A tryptophan marks this site on a DUF1697 domain-containing protein from Reichenbachiella. It sits on a helix, among small nonpolar side chains and a scattering of charges. The binder is a nanobody, numbered sequentially along its chain rather than by an antibody scheme. Every structure and outcome here is computed rather than measured, with each effect judged by comparing predicted interfaces.

Target: MKKYVALLRGINVSGQKKIKMAELKAALEAAGLQAVQTYIQSGNVVFESEQSAAACSTCIEQVIREQWAYEVPTLVVEQERLPGIISDNPYVERGEETRKLYFCFLYEQPSSDRIQVLADADLKGDEYVLRGDVLYLCYHQGAGKTKMDNKFVESKLQVSATSRNWNTTCKLSEM

Starting nanobody: DVQLQASGGGSVQAGGSLRLSCVASQNISRFDELGWYRQVPGSQRERVALIYLKLIFYAGSVEGRFTISRDNAKNSIYLQMNNLKPEDSAVYYCRAAGDDEYWGQGTQVTVSS

Here is the predicted structure of the unmutated complex.
């Protein structure tokens, strides 16, 4: 039995893909996920399963498709990865305000050519560091004004991605 | 409203140690973020150490020399500072934050070369 975190991409945003977290929890439990906990409206789920991360991702996406008719890309990672990911954040060590810090979780490793495309982009003073499959983001202008949103990252790197802020990532690591 | 009272500063020779204390008027377990900051006149306040929930972080310049800790029973946050260097001289401020943020009044640390 492994403990996982599922990050749903793009639900409950600007009145689109509306999912009530209590209904999501019940649907996931009915599909066999154990000890399901949700956190805030952005689609964060902590749960236990004997299945692989990939199988859990497929299961969650299928449940959402069947019950809400939405296509919601879902990343599943082992919860035990999060403390190391958080501790590796170079911007928290530099003393940046935690409200400026985001983690962009990549669904797969981008190619070196695509990494260079992102490195050459004008980010208007916002910063990032790529370590493995996690892009550490520092939004000096604030998340609402950044050019470097999830779609921008995905278009430059040509991989799917889901972002969460510092507080959410820390909370998920301890649930 | 929360009051933070910082103490423990003073003068010390390079290589020495000091322990800073910050006592809160309310239960510090209610805050997600506890930290120590320092400021040299004419510069921006910089974060030295942070407890975020159960995670601890340090500025690179102090890692391995400074240790942040907390004692919830005493509503206190501490900073143990070892192997002090002249560049550690500053006013040190404790901070507690959640929905709101609160700062201590500061305590002066002076390290002689």
């Amino acid at each position: 039995m492994k403990k996982y975190v599922a990050l749903l991409r793009g639900i409950n945003v600007s009145g689109q893909k509306k999912i009530k977290m209590a209904e999501l929890k019940a649907a996931l439990e009915a599909a066999g996920l154990q000890a399901v906990q949700t956190y805030i409206q952005s689609g964060n789920v902590v749960f236990e399963s004997e299945q692989s991360a990939a199988a859990c991702s497929t299961c969650i996406e299928q449940v959402i498709r069947e019950q809400w008719a939405y296509e919601v890309p879902t990343l599943v990672v082992e919860q035990e990865r999060l403390p190391g990911i958080i501790s590796d954040n170079p911007y928290v060590e530099r003393g940046e305000e935690t409200r400026k810090l985001y983690f962009c979780f990549l669904y797969e490793q981008p190619s070196s050519d695509r990494i260079q495309v992102l490195a050459d982009a004008d980010l208007k003073g916002d910063e990032y560091v790529l370590r493995g499959d996690v892009l550490y983001l520092c939004y000096h202008q604030g998340a609402g004004k950044t050019k470097m949103d999830n779609k921008f990252v995905e278009s430059k790197l040509q991989v799917s991605a889901t972002s969460r802020n510092w507080n959410t990532t820390c909370k998920l690591s301890e649930m | 409203d929360v009051q933070l009272q910082a103490s423990g500063g003073g003068s010390v020779q390079a290589g020495g140690s000091l322990r800073l204390s910050c006592v809160a008027s309310q239960n510090i377990s209610r805050f997600d973020e506890l930290g120590w900051y320092r400021q040299v006149p004419g510069s921006q306040r910089e974060r030295v150490a942070l407890i975020y929930l159960k995670l601890i972080f340090y500025a690179g310049s102090v890692e391995g020399r400074f240790t942040i800790s907390r004692d919830n029973a005493k509503n206190s946050i501490y900073l143990q500072m070892n192997n002090l260097k002249p560049e550690d001289s500053a006013v040190y401020y404790c901070r507690a934050a959640g929905d709101d943020e609160y700062w201590g009044q500061g305590t002066q640390v002076t390290v002689s070369s």

Each mutant is built on, and compared with, the best sequence so far: the working design.

## Phe57Met

The binder's Phe57, in CDR2, rests against the target's Ile86, Ser87, Val92 and Trp166. With Phe57Met, is binding tightened or loosened?

Prediction: Greatly loosened. No reliable bound structure emerges. Methionine is nonpolar too, but its flexible chain probably cannot replace a broad, flat ring.

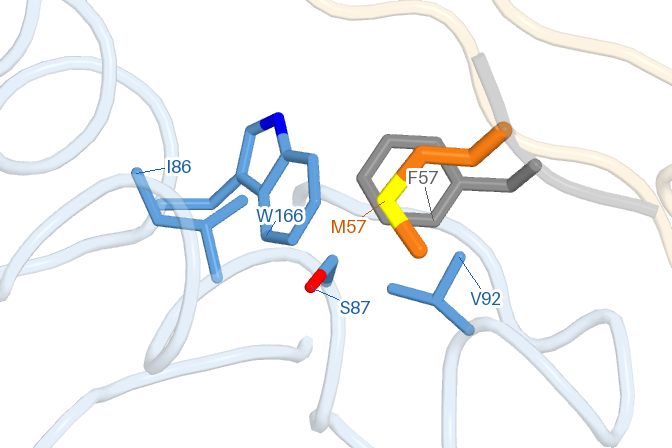
Phe57Met beside the target's Ile86, Ser87, Val92 and Trp166, with the old side chain gray, the new one orange and target residues blue. Throughout, dashed lines are the polar contacts of just the one model drawn; the text follows the consensus of the predictions, so the two can differ.

## Phe57Asn

Phe57Asn puts a small amide against the same four target residues. Does that compromise binding?

Prediction: Yes, severely. Again the nanobody cannot be placed with confidence. Asparagine is likely too short and polar for this mostly greasy patch.

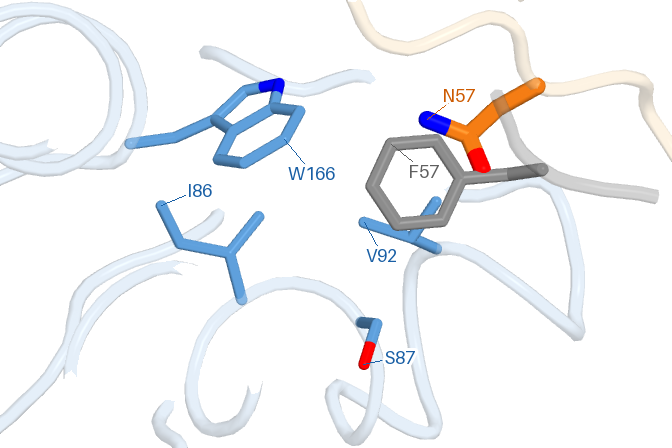
Phe57Asn with the target's Ile86, Ser87, Val92 and Trp166.

## Tyr52Ser + Ala59Leu

In the binder's CDR2, Tyr52 lies against the target's Thr98, Trp166 and Cys170 and hydrogen-bonds to Asn167, while Ala59 only grazes Glu93. Does Tyr52Ser + Ala59Leu disrupt association?

Prediction: Yes, association is badly disrupted, leaving no dependable pose. Losing the well-connected tyrosine is the likelier cause, though the two mutations cannot be separated.

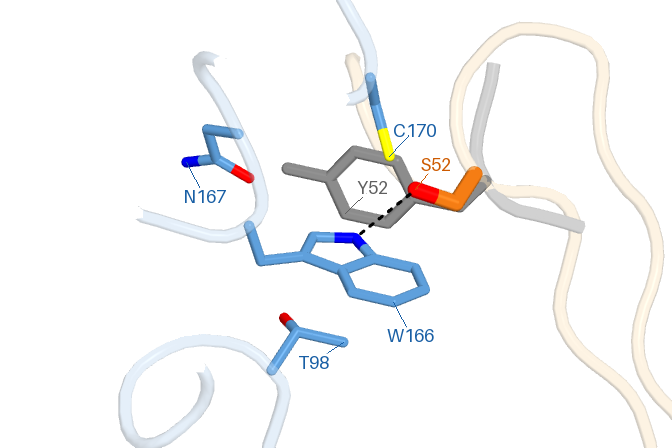
Tyr52Ser with the target's Thr98, Trp166, Asn167 and Cys170.

## Leu50Met + Lys54His

Also in CDR2, Leu50 brushes the target's Val92 and Thr98. Lys54 leans on the target's Glu174 and hydrogen-bonds to it through the backbone. Does Leu50Met + Lys54His tighten or loosen binding?

Prediction: Tightened, by the look of it, and both mutations enter the working design. Met50 settles onto Thr98, while His54 touches Ser173 and Glu174 and hydrogen-bonds to the latter. Elsewhere, the binder's Arg95 gains a salt bridge to Glu97, and its Glu33 and Tyr52 lose contacts with Thr98. A snugger fit may explain the gain, but neither mutation can claim it alone.

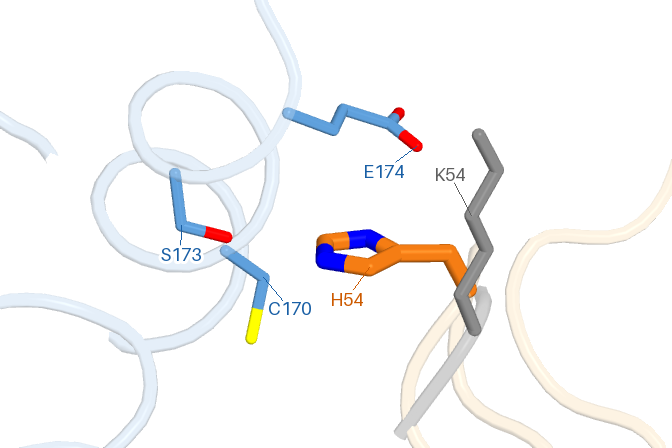
Lys54His with the target's Cys170, Ser173 and Glu174.

## Leu55Tyr

The binder's Leu55, in CDR2, touches only the target's Ile86. Is binding compromised by Leu55Tyr?

Prediction: No, it is strengthened, and Tyr55 is kept. The ring reaches Pro83, Ile86 and Cys170, its hydroxyl can account for a new hydrogen bond to Ser173, and the binder's Phe57 regains contact with Ser87. The larger side chain seems to span two target helices where leucine reached one.

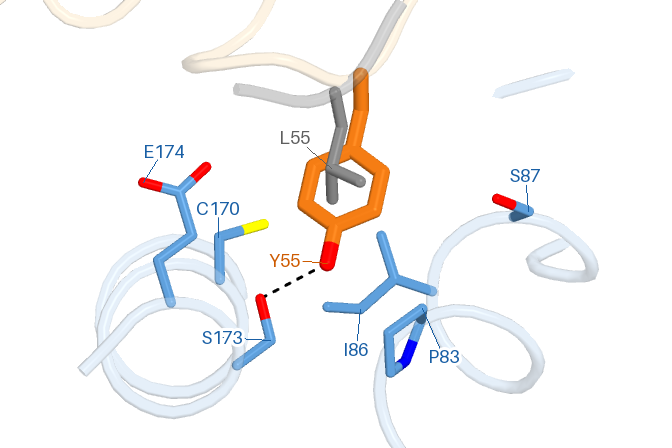
Leu55Tyr with the target's Pro83, Ile86, Cys170 and Ser173.

## Tyr55Met

Tyr55Met replaces the ring that now touches Pro83, Ile86, Cys170 and Ser173. Does it disrupt association?

Prediction: Yes, association weakens, so tyrosine stays. Met55 reaches only Ile86, as leucine did. Phe57 loses Ser87, and the binder's Arg95 comes near the target's like-charged Arg99. Nonpolar character alone appears to offer less than a ring.

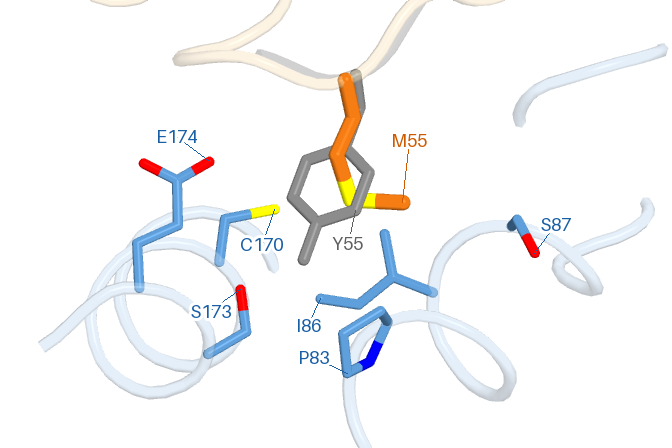
Tyr55Met with the target's Pro83, Ile86, Cys170 and Ser173.

## Glu101Asp

The binder's Glu101, in CDR3, makes no lasting contact with the target. With Glu101Asp, which shortens it by one carbon, is binding tighter or looser?

Prediction: Tighter, and Asp101 joins the working design. It makes no lasting contact either, so the contacts do not explain the gain.

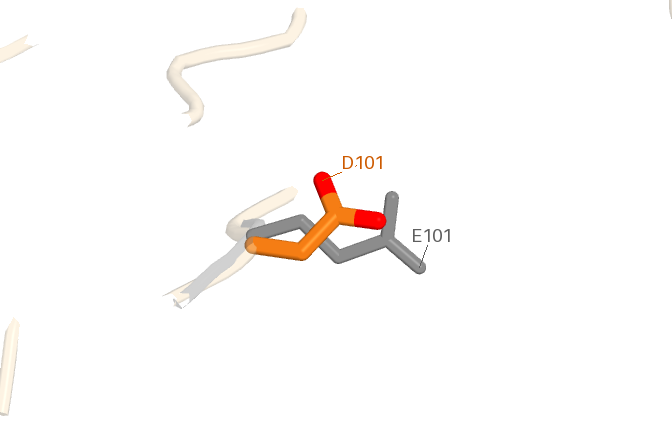
Glu101Asp, with no target residue close enough to draw.

## Tyr52Val + Arg95Phe

The binder's Tyr52 contacts Thr98, Trp166, Asn167 and Cys170, and its CDR3 residue Arg95 pairs with the target's Glu97. Does Tyr52Val + Arg95Phe compromise binding?

Prediction: Yes, drastically, and no credible complex forms. Valine lacks tyrosine's reach and hydroxyl, and phenylalanine cannot make a salt bridge. Either loss, or both, could be responsible.

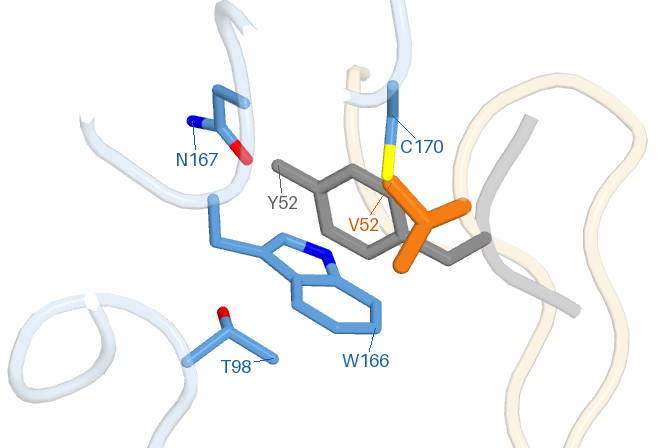
Tyr52Val with the target's Thr98, Trp166, Asn167 and Cys170.

## Phe57Tyr

The binder's Phe57 now sits on Ser87, Val92 and Trp166. Does adding a hydroxyl, with Phe57Tyr, disrupt association?

Prediction: Yes, though less than methionine or asparagine did, and phenylalanine stays. Tyr57 keeps all three contacts and even hydrogen-bonds to the backbone of Ile86, while the binder's Arg95 approaches the target's Arg99. That repulsion, or the cost of burying a hydroxyl, may outweigh the new bond.

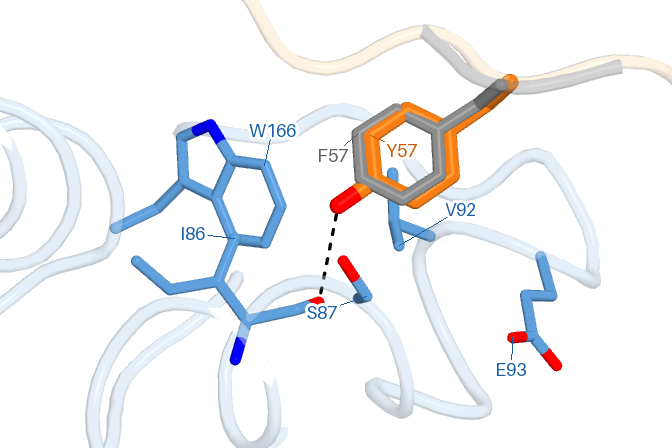
Phe57Tyr with the target's Ile86, Ser87, Val92 and Trp166.

## Leu53Thr

Leu53, in the binder's CDR2, lies along the target's Cys170, Lys171 and Glu174. With Leu53Thr, does the grip tighten or loosen?

Prediction: It loosens, so leucine remains. Thr53 touches and hydrogen-bonds to Glu174 but gives up Cys170 and Lys171, and the binder's Glu33 ends up near the target's Glu97, another acid. One polar bond seems poor payment for the lost nonpolar contact.

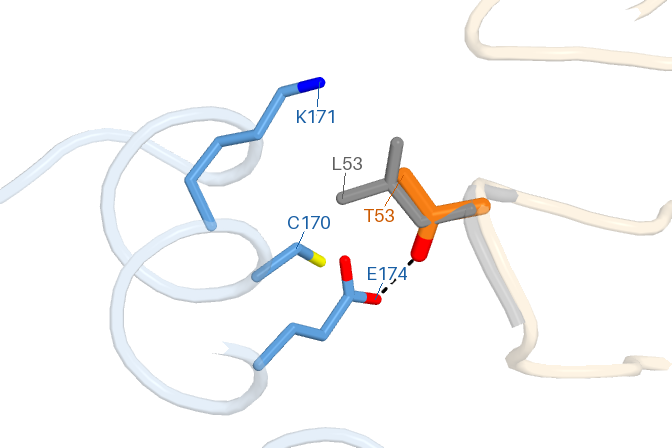
Leu53Thr with the target's Cys170, Lys171 and Glu174.

## Tyr55Asp

Tyr55Asp puts a short acid where the binder's ring covers Pro83, Ile86 and Cys170 and bonds to Ser173. Is binding compromised?

Prediction: Yes, heavily, with no trustworthy bound structure. Aspartate probably covers too little of this nonpolar surface, and burying its charge there would be costly.

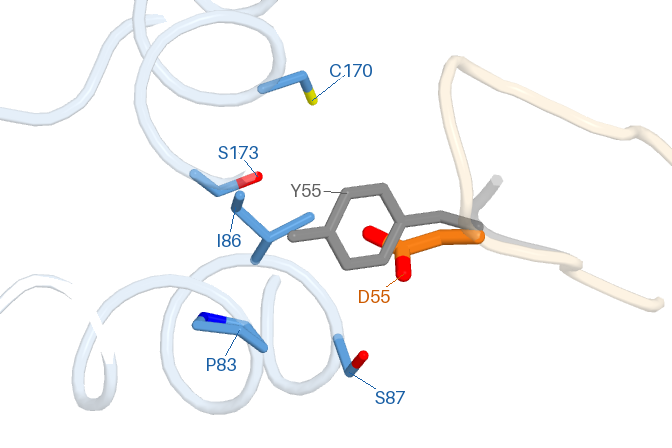
Tyr55Asp laid onto the working design's pose, with the target's Pro83, Ile86, Cys170 and Ser173.

## Glu33Thr + Tyr55Asn

The binder's Glu33, in CDR1, barely reaches Thr98, while Tyr55 holds its four target contacts. Does Glu33Thr + Tyr55Asn disrupt association?

Prediction: Yes, profoundly, and the binder's position becomes uncertain. Given the aspartate result, a small polar residue at 55 is the main suspect, although Glu33Thr may contribute.

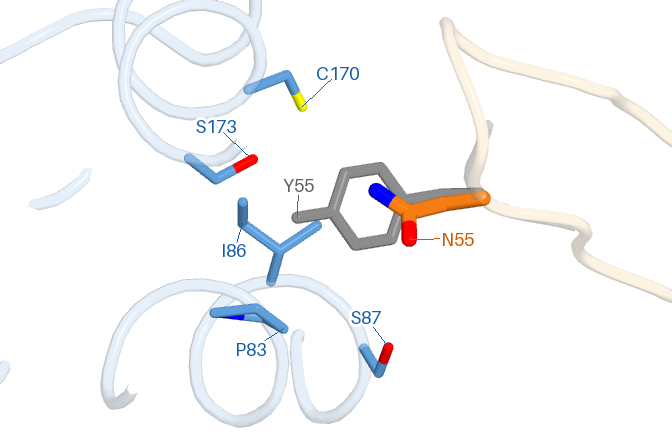
Tyr55Asn laid onto the working design's pose, with the target's Pro83, Ile86, Cys170 and Ser173.

## Arg95Thr

Arg95Thr changes the binder residue that forms the salt bridge with Glu97. Is binding tightened or loosened?

Prediction: Loosened, it seems, so arginine is retained. Thr95 makes no steady contact. The binder's Asp101 picks up a salt bridge to the target's Arg99, but its framework Glu63 nears the target's like-charged Glu93. The new pairing apparently does not make up for these costs.

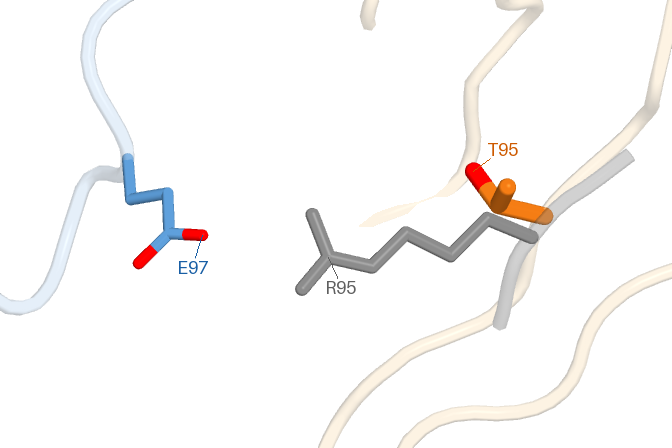
Arg95Thr with the target's Glu97.

## His54Arg + Tyr55Phe

The binder's His54 touches and hydrogen-bonds to Glu174, and Tyr55 bonds to Ser173 while covering Pro83, Ile86 and Cys170. Does His54Arg + Tyr55Phe compromise binding?

Prediction: No, binding is about the same, and the working design stands. Phe55 keeps the three nonpolar contacts but loses the hydrogen bond. Arg54 bonds to Ser173's backbone, and touches Glu174 while bonding to it through its own backbone. The ring may matter more than the hydroxyl, though arginine could be masking a loss.

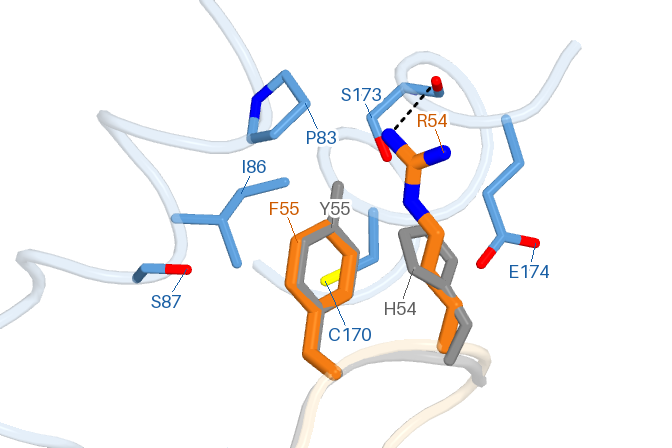
His54Arg + Tyr55Phe with the target's Pro83, Ile86, Cys170, Ser173 and Glu174.

## Leu53Ile

Leu53Ile moves the branch point of the binder side chain lying on Cys170, Lys171 and Glu174. Is association disrupted?

Prediction: No, it is essentially unaffected, and leucine stays. Ile53 keeps all three contacts. Since isoleucine branches as threonine does, threonine's problem was probably size or polarity.

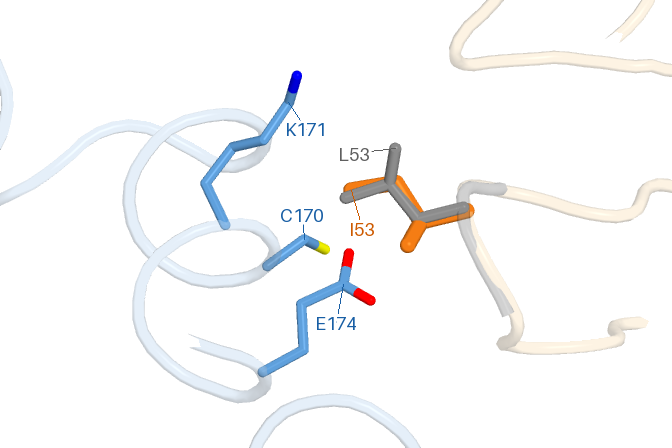
Leu53Ile with the target's Cys170, Lys171 and Glu174.

## Asp32Gln + Tyr55Lys

The binder's Asp32, in CDR1, hydrogen-bonds to Asn167 and forms a salt bridge with Lys171. Tyr55 still meets Pro83, Ile86, Cys170 and Ser173. With Asp32Gln + Tyr55Lys, is binding tightened or loosened?

Prediction: Sharply loosened, with no convincing complex. One mutation rules out a salt bridge and the other brings a charge to a nonpolar patch, so the blame cannot be divided.

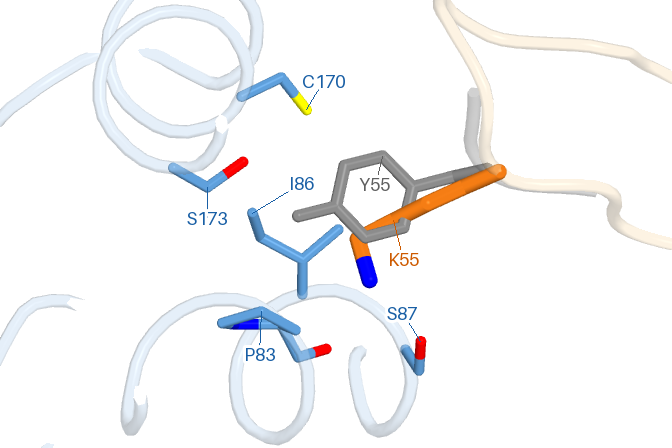
Tyr55Lys laid onto the working design's pose, with the target's Pro83, Ile86, Cys170 and Ser173.

## What this target wants

The best design carries Leu50Met + Lys54His + Leu55Tyr + Glu101Asp. It is predicted to bind far better than the starting nanobody, through a confidently modelled interface.

Final nanobody: DVQLQASGGGSVQAGGSLRLSCVASQNISRFDELGWYRQVPGSQRERVAMIYLHYIFYAGSVEGRFTISRDNAKNSIYLQMNNLKPEDSAVYYCRAAGDDDYWGQGTQVTVSS

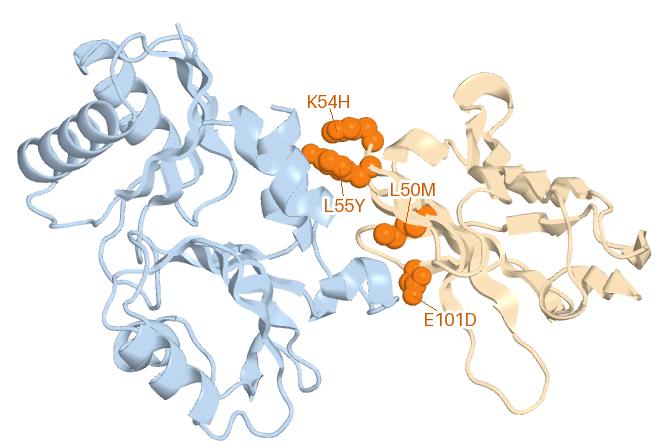
The final complex, with the target pale blue, the binder pale orange and side chains that differ from the start as orange spheres.

The predictions favor an interface carried by three aromatic rings in the binder's CDR2. Position 57 does best with phenylalanine against the target's Val92 and Trp166. Position 55 wants a ring across Pro83, Ile86 and Cys170. Tyrosine at 52 covers Trp166 and bonds to Asn167, though it was only ever replaced alongside another mutation. Between them, position 53 suits leucine or isoleucine, and Met50 and His54 are favored as a pair.

Around that core, the favored design pairs the binder's Arg95 with Glu97 and Asp32 with Lys171, while framework Arg47, never varied, bonds to the backbone of Val92 and Glu96. Aspartate is preferred to glutamate at 101, for no visible reason.

The predictions argue against replacing the rings with small, flexible or charged side chains, against giving up the Arg95 salt bridge, and against trading nonpolar contact for a lone hydrogen bond.